Interviewer: A phenylalanine on a target helix sits against two loops of our starting nanobody. The target is an ACB domain-containing protein from Dothideomycetidae.

Target sequence: MTSALTCILAPHPTNNAKPKQHKVPRPFTHHSTTITNKPQRHFNMVAEQSAEFTKAVEDSRKLKAKPSDDELLKLYGLFKQGTQDPPFEESKVPGTFEFKEKAKRAAWQKIVDEGVTPADAQARYVSLVNELKEKHGYEG

Starting nanobody: QVQLQESGGGLVQAGGSLRLSCAASGSTVIPLKWTWYRQAPGKQREWVATMDPLDMTEYASSVEGRFTLSRDNAKNTVYLQMNSLKPEDTAVYYCNLLGSKGTYWGQGTQVTVSS

Backbone model:
């Protein structure tokens, strides 16, 4: 089990070792709010995940070397599009100085603009992880 | 079945710190996303923080800069480090896991911050 994922945005993340600057998220807590206010949670839920997709998510944590920032952003965008929690149109727009959040949203936006469906996003996630396993090595 | 076990709540003075844990056990499940929510008496449940795969985290504005998510993949556990606690952080904190077989909720852990 690898935890290399902590490095991509977080370790202390680039300019936010003290995340204060990350004022991001704005979320809109919208997806959260939805959960608290909706009696039929399951009707507004994430896209169904294929078995291959969920395995790929697990495998991405077991790479022997950290993927590049570009590769990590692609994985992020595909994950968000593949799960739809929240859907892109309900996601927040980052603020002017939230550079990491802007990069994440841009990666997701590109996938949305290409018309990638959630099922296709999951398949592309699987393909990218398989490529990364060959490129970086894999612990399992 | 998958069970989520929260722990780490308690009573603390304002300005203090607590670390909440949420451990997944039971049937094999692949964690996709961990989310913390909280609910104060008489209020609607509100989102606190989310950890996406590959350590991408997001925080509600009311806690940003004070709360930090981390995880231990070997233990299937996510942590919420809560610093600089304020009375308005008093709530039952719930862990939510989006996993390979569906969505799971913990039973909640009480956090009480006294003035």
């Amino acid at each position: 089990m690898t935890s290399a994922l902590t490095c991509i945005l977080a370790p202390h993340p680039t300019n936010n070792a003290k995340p204060k600057q990350h004022k991001v998220p704005r979320p809109f807590t919208h997806h959260s709010t939805t959960i608290t206010n909706k009696p039929q949670r399951h009707f507004n839920m994430v896209a169904e995940q294929s078995a291959e997709f969920t395995k790929a998510v697990e495998d991405s944590r077991k790479l022997k070397a950290k993927p590049s920032d570009d590769e990590l952003l692609k994985l992020y965008g595909l994950f968000k599009q593949g799960t739809q929690d929240p859907p892109f149109e309900e996601s927040k727009v980052p603020g002017t100085f939230e550079f990491k959040e802007k990069a994440k949203r841009a990666a997701w936006q590109k996938i949305v603009d290409e018309g990638v469906t959630p099922a296709d996003a999951q398949a592309r996630y699987v393909s990218l992880v398989n490529e990364l396993k060959e490129k970086h090595g894999y612990e399992g | 079945q998958v069970q989520l076990q929260e722990s780490g709540g308690g009573l603390v003075q304002a300005g203090g710190s607590l670390r909440l844990s949420c451990a997944a056990s039971g049937s094999t499940v692949i964690p996709l996303k961990w989310t913390w929510y909280r609910q104060a008496p008489g209020k609607q449940r509100e989102w606190v923080a989310t950890m996406d795969p590959l350590d991408m985290t997001e925080y509600a504005s009311s806690v940003e800069g004070r709360f930090t998510l981390s995880r231990d993949n070997a233990k299937n556990t996510v942590y919420l480090q809560m610093n600089s606690l304020k009375p308005e952080d008093t709530a039952v904190y719930y862990c939510n896991l989006l996993g390979s077989k569906g969505t799971y909720w913990g039973q909640g852990t009480q956090v009480t911050v006294s003035s």

What surrounds that residue?

Designer: Every structure and outcome here is computed, and none comes from a binding measurement. The phenylalanine is the target's F79, which joins V57 in meeting binder residues L32 and P53. Around this nonpolar patch, the target presents positive R61, K80 and K104 and negative D85 and E101.

Interviewer: What does the substitution E58D do in the binder's CDR2?

Designer: Predicted affinity is about the same, so the starting design stays. Glutamate sits near the target's like-charged E101. The shorter aspartate does too, but adds a hydrogen bond to target Y76 and salt bridges to K80 and K104. The pose shifts, and binder I30 and L32 lose packing, which may cancel those gains.

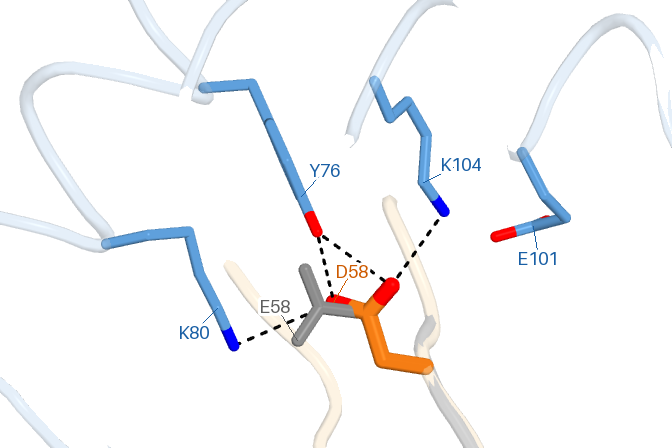
E58D near target Y76, K80, E101 and K104, with the old side chain in gray overlaid on the new pose, the new one in orange and target residues in blue. Dashes in these pictures mark polar contacts in a single prediction; the text follows the consensus of the predictions, so the two can differ.

Interviewer: And P31K+P53K, in CDR1 and CDR2?

Designer: This design underperforms the start by a wide margin in silico. Originally, P31's backbone hydrogen-bonds to target R61, and P53 rests against V57 and F79. With the lysines, the binder cannot be placed reliably. Positive charge may suit neither neighborhood, but the two effects cannot be separated.

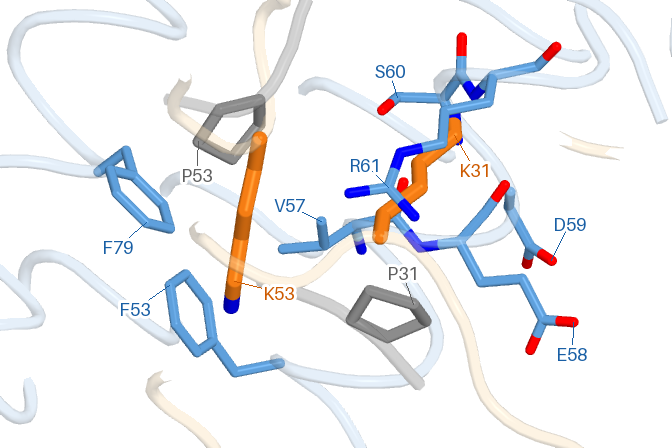
P31K+P53K overlaid on the earlier pose, near target V57, R61 and F79.

Interviewer: What about T103Y in CDR3?

Designer: Predicted binding is much stronger, making this the best design so far. Threonine has no consistent target contact, whereas tyrosine touches target V46 and hydrogen-bonds to D85. Its long ring and terminal hydroxyl plausibly bridge a gap that threonine cannot.

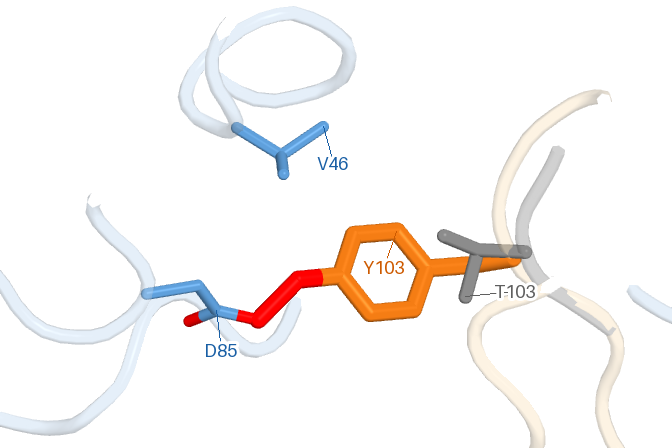
T103Y with target V46 and D85, the old binder overlaid on the new pose.

Interviewer: Keeping Y103, what does K101R do in the same loop?

Designer: It lowers predicted affinity and is dropped. Neither lysine nor arginine engages the target steadily, and although the pose shifts, the contacts do not explain the loss.

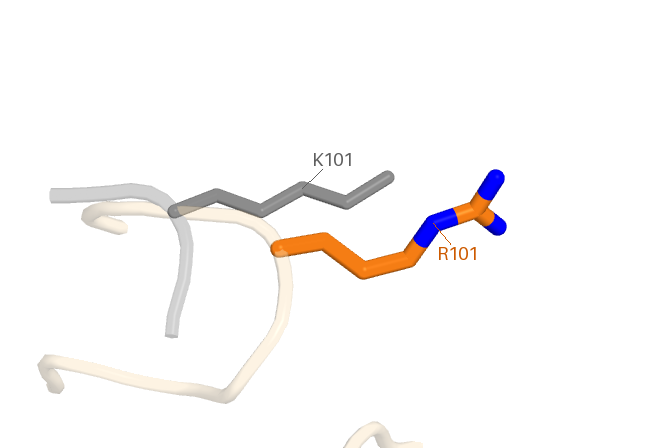
K101R, with no target residue close enough to draw.

Interviewer: How does E58Q fare in CDR2?

Designer: It roughly ties the best design so far in silico, and glutamate stays. The neutral amide removes the like-charge pairing with target E101, but only grazes that residue, Y76, K80 and K104. Removing the charge apparently brings no net benefit.

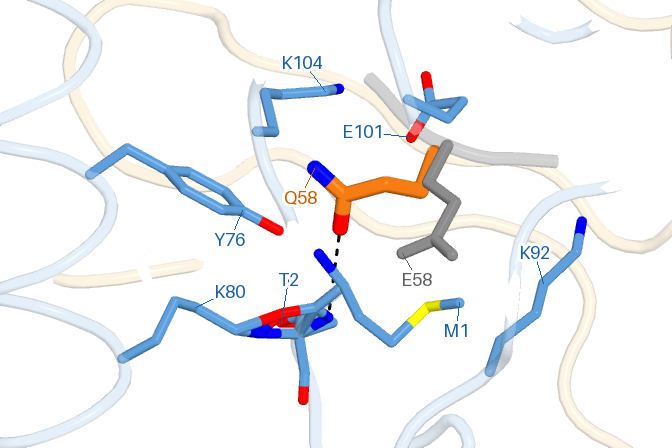
E58Q near target Y76, K80, K92, E101 and K104.

Interviewer: And E58D, now with Y103 present?

Designer: Predicted binding is much weaker, so it is not kept. Aspartate gains a salt bridge to target K104 and, like glutamate, lies near E101. Its earlier links to Y76 and K80 are absent in this shifted pose, though that hardly explains so large a drop.

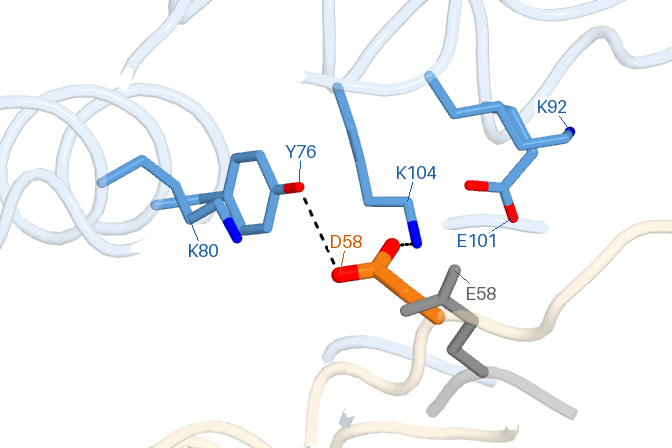
E58D among target Y76, K80, K92, E101 and K104.

Interviewer: What happens with L54N, also in CDR2?

Designer: It outperforms the best design so far in silico and is carried forward. Leucine lies against target S60 and L75. Asparagine hydrogen-bonds to S60 and Y125 and touches L72, while binder M56 picks up target L73. An amide probably suits this spot because there are hydroxyl groups among the leucines.

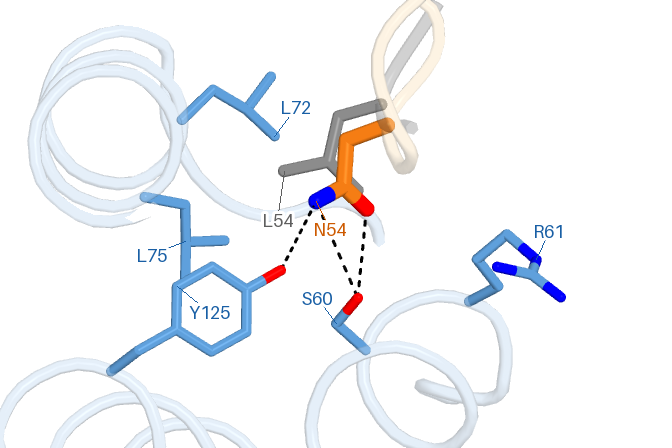
L54N with target S60, R61, L72, L75 and Y125.

Interviewer: What about L32F in CDR1?

Designer: Predicted affinity is lower, so leucine remains. It contacts target Q49, T54, V57 and F79, while phenylalanine keeps only T54 and V57. Binder I30 also loses T54. The larger, rigid ring seems a poorer fit for this surface.

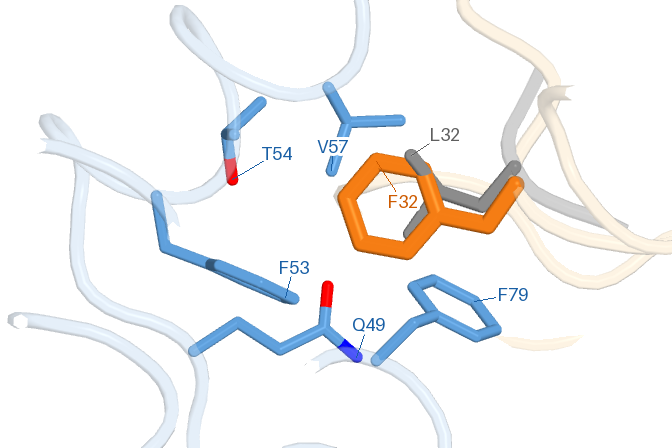
L32F with target Q49, F53, T54, V57 and F79.

Interviewer: And T35H+Y59F, in CDR1 and CDR2?

Designer: The pair underperforms heavily in silico and is discarded. Histidine hydrogen-bonds to target D85 where threonine has no stable contact, and position 59 keeps its backbone bond to target K92. However, the pose moves and binder N54 loses its bond to S60. That may contribute, but neither substitution can be blamed alone.

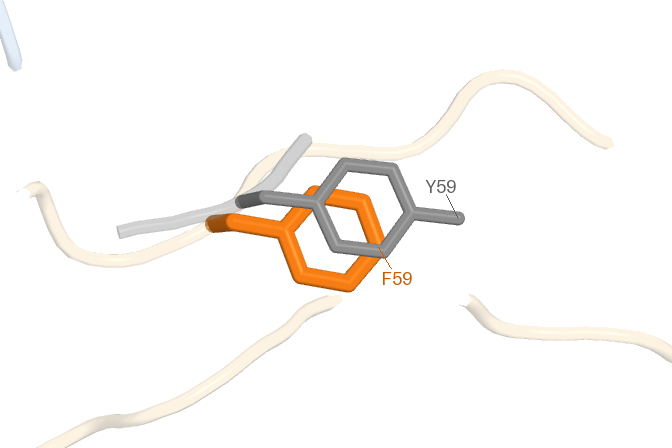
Y59F, with no target residue near enough to be shown.

Interviewer: What does K33Q+E58D do across those same loops?

Designer: Predicted affinity is higher, and both join Y103 and N54 in the best design so far. Glutamine trades lysine's salt bridge with target D85 for a hydrogen bond, retaining contact with F79 and the bond to D85's backbone. In this background, binder E58 already packs and hydrogen-bonds with target Y76 and pairs with K80. Aspartate preserves all that and adds a salt bridge to K104, still near E101. The gain belongs to the pair.

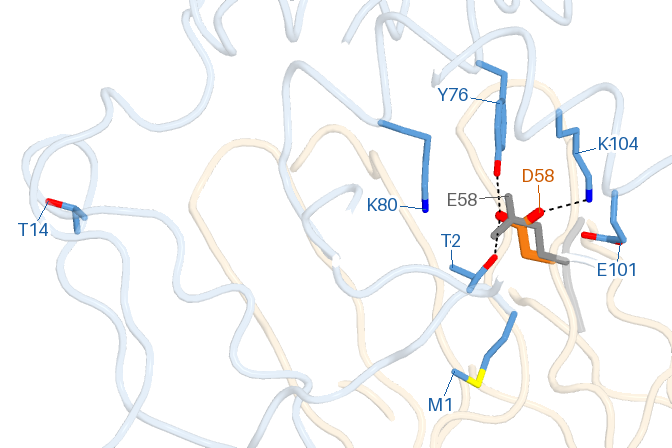
E58D near target Y76, K80, E101 and K104.

Interviewer: From there, what about D58Q?

Designer: Predicted binding becomes far weaker, so aspartate stays. Glutamine keeps the hydrogen bond to target Y76, but loses the packing there and the salt bridges to K80 and K104. In this arrangement, pairing with the lysines appears to outweigh repulsion from E101.

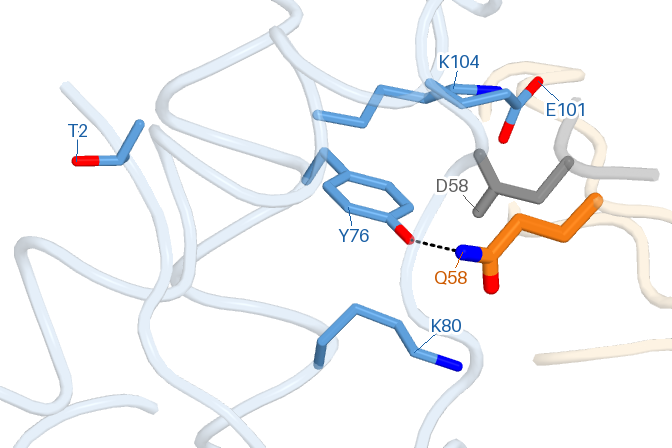
D58Q near target Y76, K80, E101 and K104.

Interviewer: How does L98V fare in CDR3?

Designer: It falls far behind in silico and is set aside. Leucine leans on target T83, while the valine design yields no dependable pose. The shorter side chain may fail to reach, though there are no reliable contacts to confirm that.

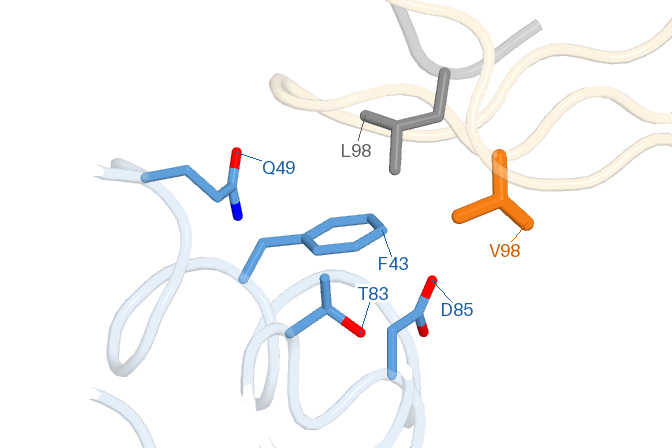
L98V with target F43, Q49, T83 and D85.

Interviewer: What about Q33K, restoring the CDR1 lysine?

Designer: Predicted affinity is far lower, and glutamine is retained. Lysine still touches target F79 and regains the D85 salt bridge, but loses glutamine's hydrogen bonds to that residue. Binder I30, L32 and L98 also lose packing as the pose shifts. This reversal isolates Q33 as important when D58 is present.

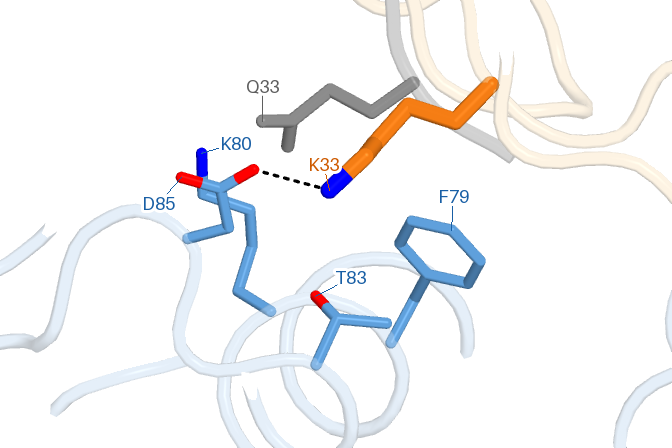
Q33K with target F79, K80, T83 and D85.

Interviewer: And Y59E in CDR2?

Designer: Predicted binding is essentially unchanged, so tyrosine stays. The hydrogen bond to target K92 survives, although glutamate brings another negative charge near E101. That bond uses the backbone, which may explain the tolerance.

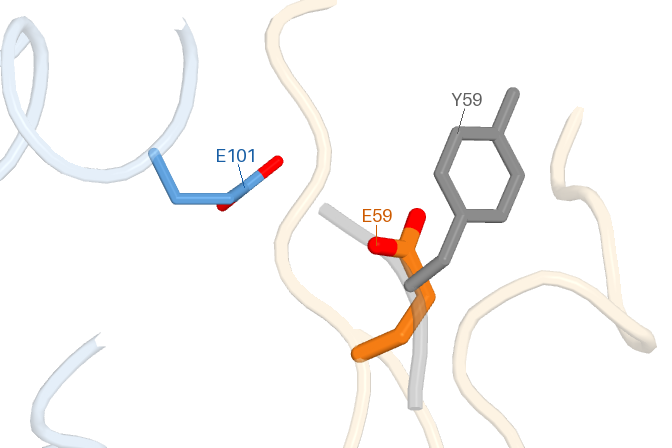
Y59E beside target E101.

Interviewer: What does L98F do in CDR3?

Designer: It greatly underperforms the best design so far in silico and is not kept. Phenylalanine contacts target F79 instead of T83. New contacts form elsewhere, but binder I30 loses target T54, and L32 loses Q49 and T54. The extra bulk may push CDR1 out of position.

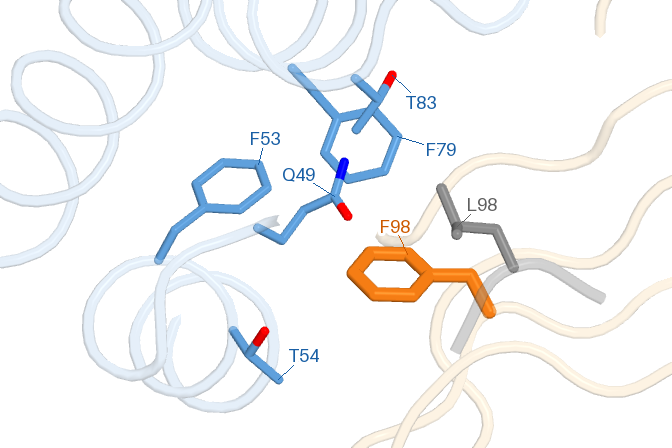
L98F with target Q49, F53, T54, F79 and T83.

Interviewer: Which design is best overall?

Designer: The one carrying K33Q+L54N+E58D+T103Y. Its interface is modelled with confidence, and its predicted binding is much stronger than the start's.

Final sequence: QVQLQESGGGLVQAGGSLRLSCAASGSTVIPLQWTWYRQAPGKQREWVATMDPNDMTDYASSVEGRFTLSRDNAKNTVYLQMNSLKPEDTAVYYCNLLGSKGYYWGQGTQVTVSS

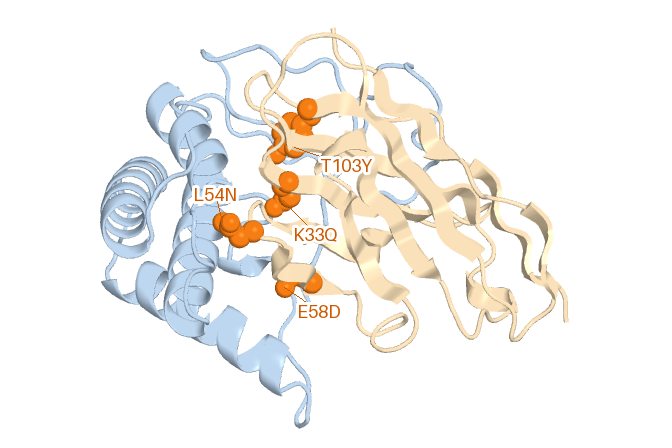
The final complex, with the target in pale blue, the binder in pale orange and side chains that differ from the start as orange spheres.

Interviewer: So what does this target want from a binder?

Designer: The predictions favor closely fitted nonpolar side chains surrounded by polar contacts. Binder L32 and P53 cover target V57 and F79, and L98 meets T83. Around them, the preferred binder residues are a tyrosine at 103 and a neutral amide at 33 for target D85, and a small amide at 54 for S60. Aspartate at 58 suits target Y76, K80 and K104, but helps only in the design that also has Q33.

They disfavor aromatic rings at binder positions 32 and 98, valine at 98, arginine at 101, lysines replacing both prolines at 31 and 53, and T35H+Y59F. Once Q33 and D58 are in place, the predictions favor keeping them together.